The target was a peptidylprolyl isomerase from Pterygota.

Target sequence: MVKKTLQGGVAIEDLKIGNGPVAKPGRMVSVYYIGRLKQNNKSFDSTQQGPGFKFRLGSNEVIKGWDLGVAGMKVGGKRKIVCPPHMAYGSKGSPPVIPPNSTLVFEVELKGVN

Starting nanobody, numbered sequentially along the chain: QVQLQESGGGLVQAGGSLRLSCAASGRTFSLSLMGWFRQAPGKEREFVAAVLRIDGTTYYADSVKGRFTISRDNAKNTVFLQMNSLKPEDTAVYYCAGRSLLAASTKGGDRAYWGKGTQVTVSS

A model of the two together, with the target as the first chain:
């Protein structure tokens, strides 16, 4: 079980290593995920069915912690990603759901790379 | 891309009720949070109510608590605002809004999708 700290303090831990294509910056990726506030472990968002949540990796379409933390996953893999506030919503948060200075914890499963 | 379409606005007497609907189409599974804002003439747009997709948790502005109820039909990607005990100060254009709670980048400004608005007018 390998834990790594990436740029900006983003922490990752691979829960399962996938066998498929690698998520590289510039590629469209599809994921299942659940996100929680670290402070109280309450879930605030999830996609775990259907075609998955799709975004272009490395393109600032999602919070910074995701652009860093999803990179390098292989399809079929599952990764825990911990995003400190400045790699997520910072001192402003995203009211009313995400308070100021929130660390966000995600479990992400890579479903596809295009 | 997400498109939001409001309906249900109109003219109503004070004390009356209206039910607003907002149907979402497109890539709607990214809409973690849906809700309503309103803007009266000469005033800033203000938050009214919101509801989370994951568990149905609701949020309300103090000015509408106890009078307005937000609900969401995830199967139809539709959010509703039941407005009871309406007051003249509720008169405004009501906007449906939706967003992903992952689309955090402020690059390019607006992180939310907006409907075109529906007029609600409450007469004395």
């Amino acid at each position: 079980m390998v834990k790594k700290t990436l740029q900006g303090g983003v922490a990752i831990e691979d829960l399962k290593i996938g066998n498929g294509p690698v998520a590289k910056p510039g590629r469209m990726v599809s994921v299942y995920y659940i996100g929680r506030l670290k402070q109280n472990n309450k879930s605030f968002d999830s996609t775990q069915q259907g075609p998955g949540f799709k975004f272009r990796l490395g393109s600032n379409e999602v919070i910074k912690g995701w652009d860093l933390g999803v990179a390098g996953m292989k399809v079929g893999g599952k990764r825990k990603i911990v995003c400190p506030p400045h790699m997520a919503y910072g001192s402003k948060g995203s009211p009313p759901v995400i308070p100021p200075n929130s660390t966000l914890v995600f479990e992400v499963e890579l479903k596809g790379v295009n | 891309q997400v498109q939001l379409q409001e309906s249900g606005g109109g003219l109503v007497q004070a004390g009356g009720s209206l039910r607003l609907s907002c149907a979402a189409s497109g890539r709607t599974f990214s809409l973690s949070l849906m809700g309503w804002f309103r803007q009266a003439p000469g005033k800033e747009r203000e938050f009214v109510a919101a509801v989370l997709r994951i568990d149905g948790t609701t949020y309300y502005a103090d000015s509408v608590k106890g009078r307005f109820t937000i609900s969401r039909d995830n199967a139809k990607n539709t959010v509703f605002l039941q407005m009871n005990s309406l007051k003249p100060e509720d008169t405004a254009v009501y906007y449906c809004a939706g967003r992903s709670l992952l689309a955090a980048s402020t690059k390019g400004g607006d992180r939310a999708y907006w409907g075109k608005g529906t007029q609600v007018t409450v007469s004395s």

All structures and binding effects described here were predicted by a model, and experiments might show something different.

The first candidate combined F29T in the nanobody's CDR1 with L101V in CDR3. F29 had rested against target P51 and G52, while L101 had packed against target F44, D45 and V97 and made a backbone hydrogen bond to Y89. The calculation disfavored the pair. T29 only grazed target T47, and V101 kept the hydrogen bond but exchanged V97 for I98. Shorter side chains may have covered the surface less well, although neither substitution was tested alone.

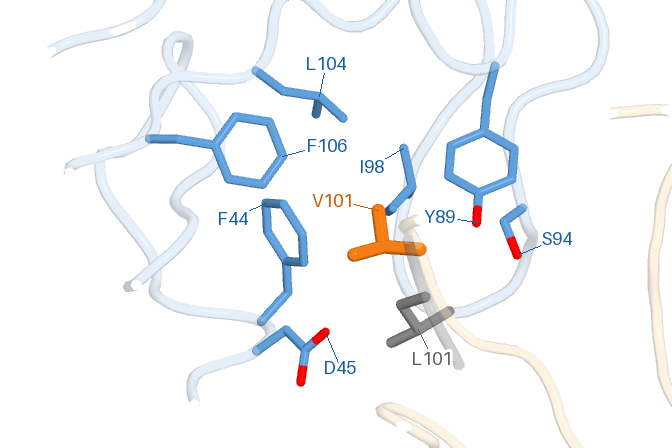
L101V beside target F44, D45, Y89 and I98, with the old side chain in gray, the new one in orange and target residues in blue. Throughout, dashed lines are the polar contacts of just the one model drawn; the text follows the consensus of the predictions, so the two can differ.

The starting design next received F29M, Y59F and R99S. These replaced the phenylalanine at target P51 and G52, a CDR2 tyrosine lying against target P96 and V97, and a CDR3 arginine that hydrogen-bonded to target S94 and the P95 backbone. The predicted effect was negative. F59 preserved the packing without a hydroxyl group, but M29 merely brushed target T47 and Q49, and S99 had no stable partner. The contacts lost at either 29 or 99 could have contributed.

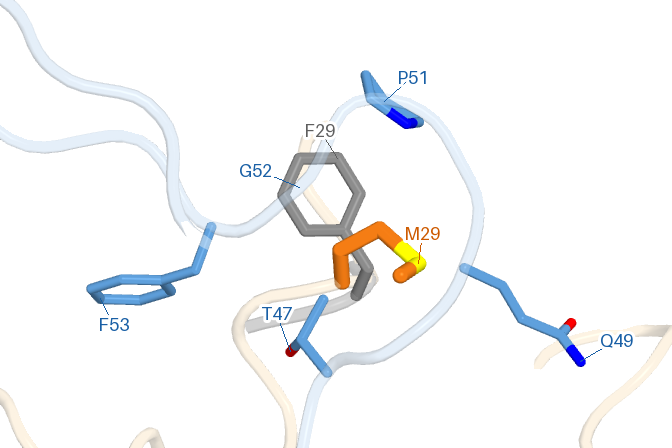
F29M near target T47, Q49, P51 and G52.

I54V removed one carbon from a CDR2 side chain that lay along the target strand at S43, D45 and S46. The calculation was essentially indifferent, and the starting design was retained. Valine reached the same residues as well as F44, suggesting that either branched side chain could cover this stretch.

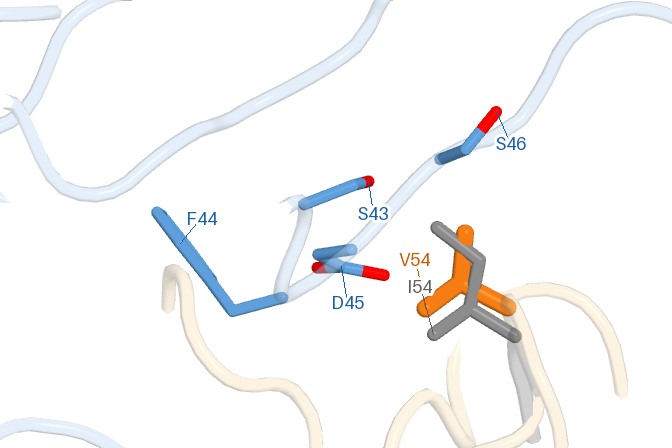
I54V against target S43, F44, D45 and S46.

Another candidate enlarged three side chains through S32T, L52F and L101F. In CDR1, S32 had hydrogen-bonded to target D45; in CDR2, L52 had touched target V97; and L101 had sat among target F44, D45 and V97. This combination was strongly disfavored by the calculation. The model could not place the nanobody reliably, so no new contacts could be assigned. Crowding was a plausible cause, since both new rings replaced leucines touching the same target valine.

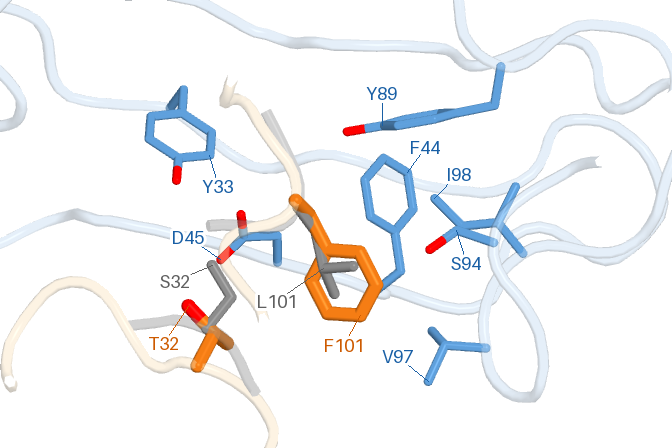
L101F and S32T with target F44, D45, Y89 and V97.

L102V and T106S were then introduced in CDR3. L102 had occupied an aromatic pocket formed by target Y33, F53, W66 and F106, with a backbone hydrogen bond to I63, whereas T106 had no lasting contact. The predicted effect was positive, and this candidate became the best design so far. V102 kept all of the leucine's contacts and added a backbone hydrogen bond to target Y89, while S106 still had no partner. The smaller valine may have seated the loop more comfortably, though a contribution from T106S could not be excluded.

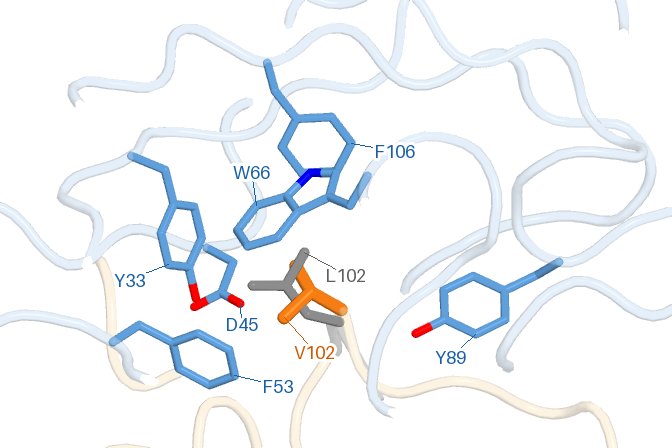
L102V among target Y33, F53, W66, Y89 and F106.

On this new background, L101K put a charged side chain in place of the leucine that packed against target F44, D45 and V97 and bonded through its backbone to Y89. The predicted effect was strongly negative. The nanobody shifted, and K101 hydrogen-bonded to the target S46 backbone instead. Binder S32 lost its hydrogen bond to target D45, and binder R53 lost its salt bridge to the same residue. This single substitution suggested that position 101 needed a nonpolar side chain to hold the loop in place.

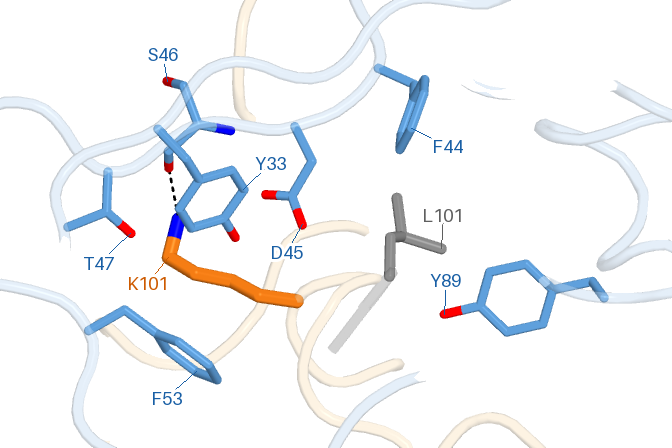
L101K near target F44, D45, S46 and Y89.

The next candidate paired Y59M with V102Y, replacing the ring against target P96 and V97 and the valine in the aromatic pocket. The calculation disfavored it heavily and produced no trustworthy arrangement of the complex. A pocket that accepted leucine and valine may have been too small for tyrosine, although removing the ring at 59 could also have mattered.

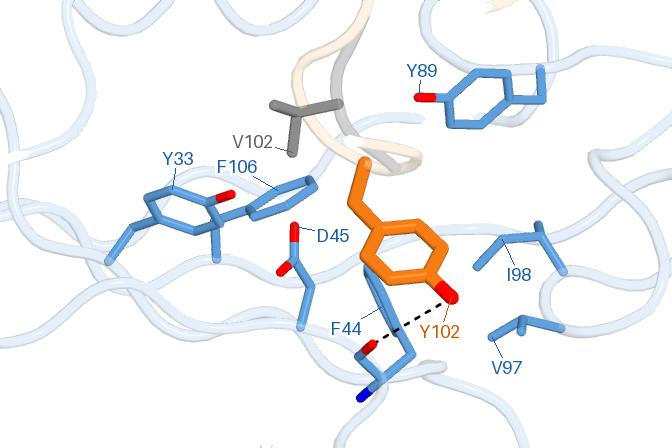
V102Y with target Y33, F44, Y89 and F106.

I54V was then combined with A104I. In the best design so far, I54 touched target I34 and S43 through S46, while A104 in CDR3 lay against target N60, E61 and V62, bonding backbone to backbone with E61. The predicted effect was negligible, and neither substitution was kept. V54 lost I34, and I104 reached only the alanine's existing partners, so its added bulk apparently found little use here.

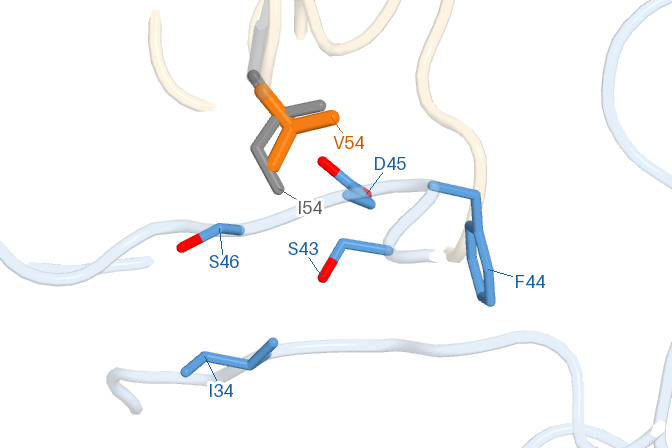
I54V beside target I34 and S43 through S46.

S32N and S100K altered two serines, the first hydrogen-bonded to target D45 and the second, in CDR3, only lightly touching target F53 and Y89. The pair was sharply disfavored by the calculation. K100 formed a salt bridge with target D45 and hydrogen bonds to S46 and T47, but N32 lacked the serine's hydrogen bond and binder R53 lost its own salt bridge. The lysine may have competed for an aspartate that was already well paired, so that new polar contacts came at the expense of established ones.

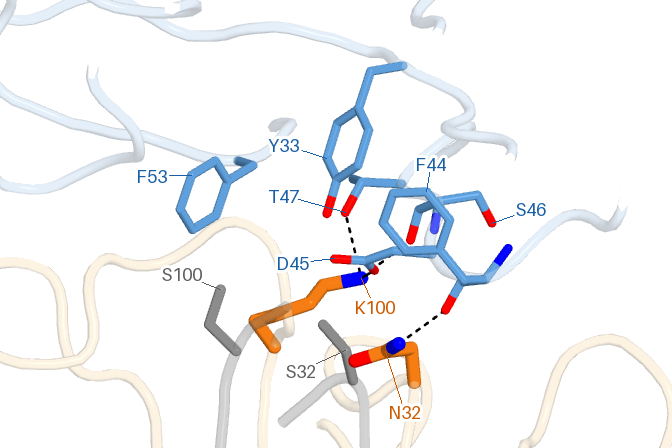
S100K and S32N around target D45, S46, T47 and F53.

Three CDR3 substitutions followed: R99I, A104I and D110A. R99 had hydrogen-bonded to target S94 and P95, A104 had lain against target N60 through V62, and D110 had no persistent contact. The calculation favored this candidate, and all three were carried forward. I99 had no steady partner, and the backbone bonds from binder V102 and A103 to target Y89 disappeared. However, I104 now also reached target I63 and Y89, and A110 packed against Y89. Nonpolar packing around this tyrosine may have outweighed the lost hydrogen bonds. Because A104I had made little difference alongside I54V, any benefit from it probably depended on the accompanying changes.

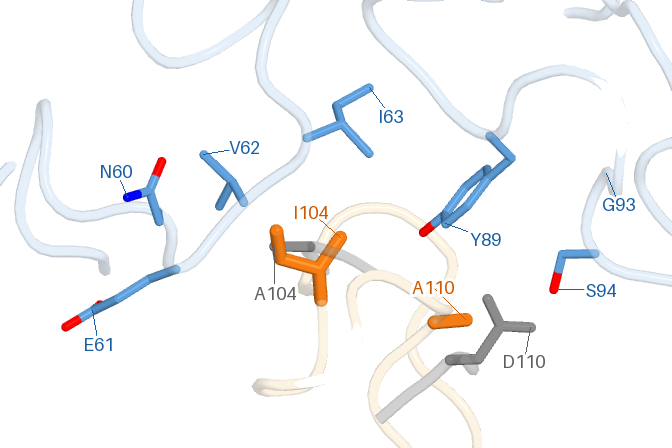
A104I and D110A near target N60, E61, V62, I63 and Y89.

L52M exchanged a branched side chain, by then packed against target F44 and V97, for a more flexible one. Its predicted effect was negative relative to the best design so far. Methionine kept both partners, but binder I54 lost target I34 and F44, and binder D55 lost a salt bridge to target K42. Leucine's shape may therefore have helped to position the rest of CDR2.

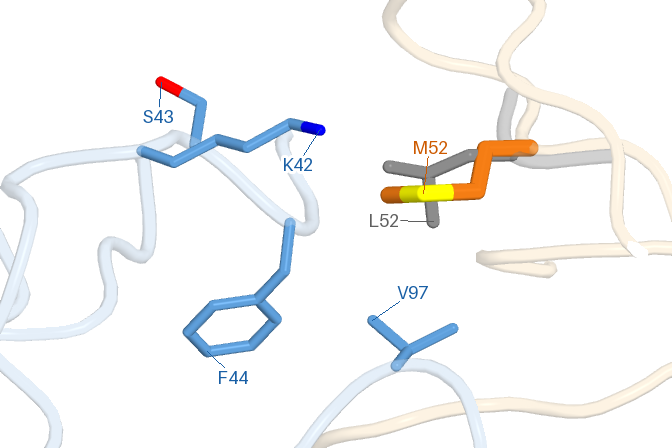
L52M with target K42, S43, F44 and V97.

S100I replaced the serine that skimmed target F53 and Y89. It was favored by the calculation and gave a new best design so far. I100 packed against F53, and binder A103 regained its backbone hydrogen bond to target Y89, although binder S30 lost F53 and binder I54 lost I34. A larger uncharged side chain probably covered the phenylalanine ring better, without being drawn toward D45 as lysine had been.

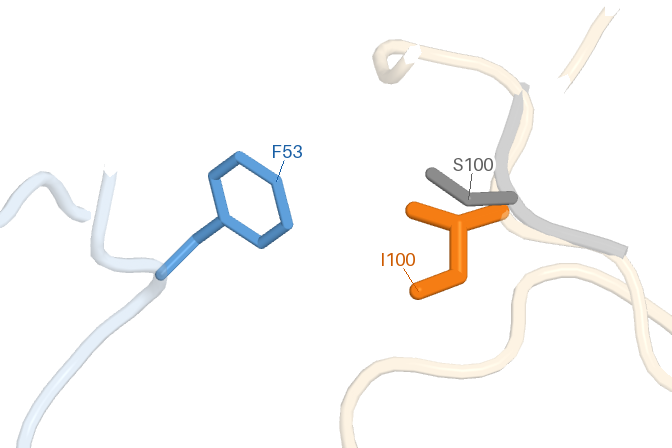
S100I against target F53.

I54V was next tested with K107S. I54 now touched target S43, F44 and D45, and K107 in CDR3 had no stable contact. The predicted effect was close to neutral, and the candidate was not adopted. V54 gave up D45 and S107 remained without a partner, consistent with both positions tolerating smaller side chains.

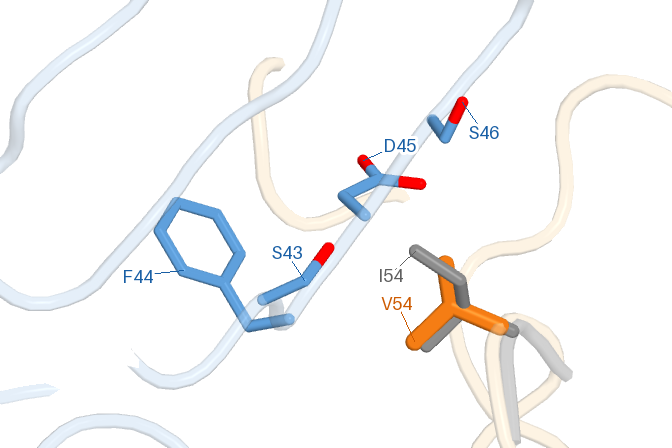
I54V along target S43, F44, D45 and S46.

A further candidate carried I54V, I100H and G109N, altering the contacts with the target's S43 to D45 strand and with F53, along with a CDR3 glycine that grazed target Y89. The calculation showed no clear preference, leaving the best design so far in place. V54 added target S46, H100 still packed against F53, and N109 remained marginal. Histidine's ring seemed able to cover F53 much as isoleucine did.

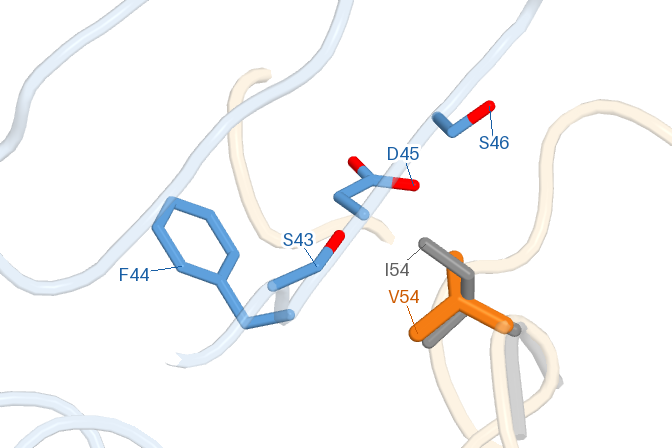
I54V next to target S43 through S46.

I100H and G109N were also tested with I54 intact, again changing the residues at target F53 and Y89. The predicted effect was again negligible, and the pair was not retained. As in the previous candidate, binder V102 traded target F53 for V62 and binder A103 lost its bond to Y89. The agreement between the two candidates indicated that shortening residue 54 mattered little.

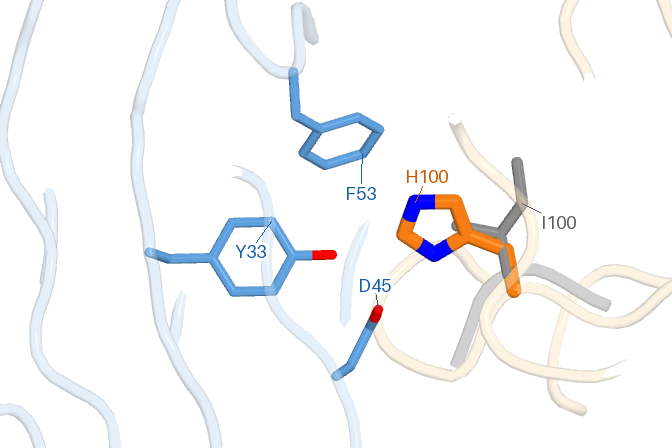
I100H near target Y33, D45 and F53.

F29S was combined with I54V and G109N. F29 by then touched only target P51, I54 lay on the target strand, and G109 was just within reach of target Y89. The calculation neither favored nor disfavored this candidate, which was set aside. S29 made no lasting contact, V54 lost D45 and N109 still only grazed Y89, while binder S30 regained target F53. The ring at 29 thus appeared dispensable on this background, a reason for caution in blaming that position for the earlier declines.

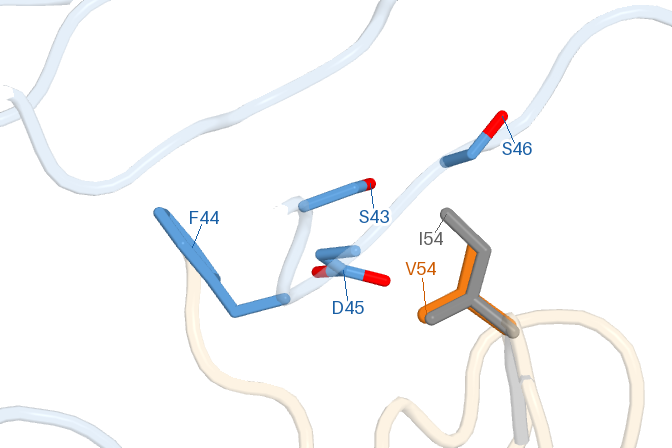
I54V alongside target S43, F44, D45 and S46.

The best design overall carried R99I, S100I, L102V, A104I, T106S and D110A, all in CDR3. It was strongly favored over the starting design by the calculation, and its interface was predicted with confidence.

Final sequence: QVQLQESGGGLVQAGGSLRLSCAASGRTFSLSLMGWFRQAPGKEREFVAAVLRIDGTTYYADSVKGRFTISRDNAKNTVFLQMNSLKPEDTAVYYCAGIILVAISSKGGARAYWGKGTQVTVSS

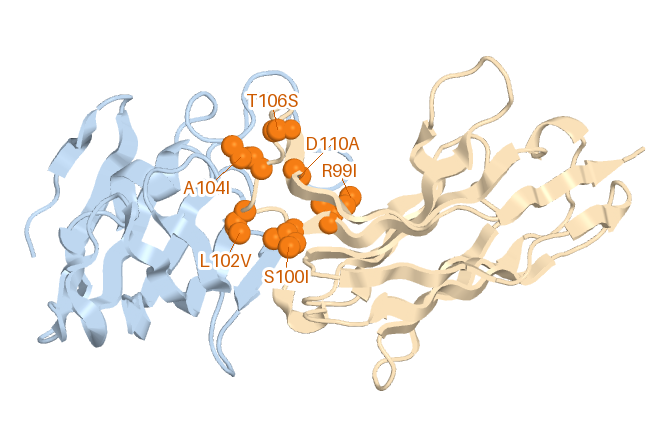
The final complex, with the target in pale blue, the nanobody in pale orange and side chains that differ from the start as orange spheres.

Taken together, the predictions favored a largely nonpolar CDR3 anchored by backbone hydrogen bonds to target E61, I63 and Y89. Its core was a compact valine at 102 in the pocket of target Y33, F53, W66 and F106, beside a leucine at 101 against target F44, V97 and I98. Isoleucine at 100, or seemingly histidine, suited target F53, while isoleucine at 104 and alanine at 110, introduced together with R99I, covered target Y89. Outside CDR3, the preferred designs kept S32 and R53 paired with target D45, L52 against target F44 and V97, Y59 against target P96 and V97, and D55 paired with target K42. Position 54 accepted either isoleucine or valine. The predictions argued against lysine at 101, methionine at 52 and, less certainly because they were tested only in combination, lysine at 100 and aromatic rings at 52, 101 or 102.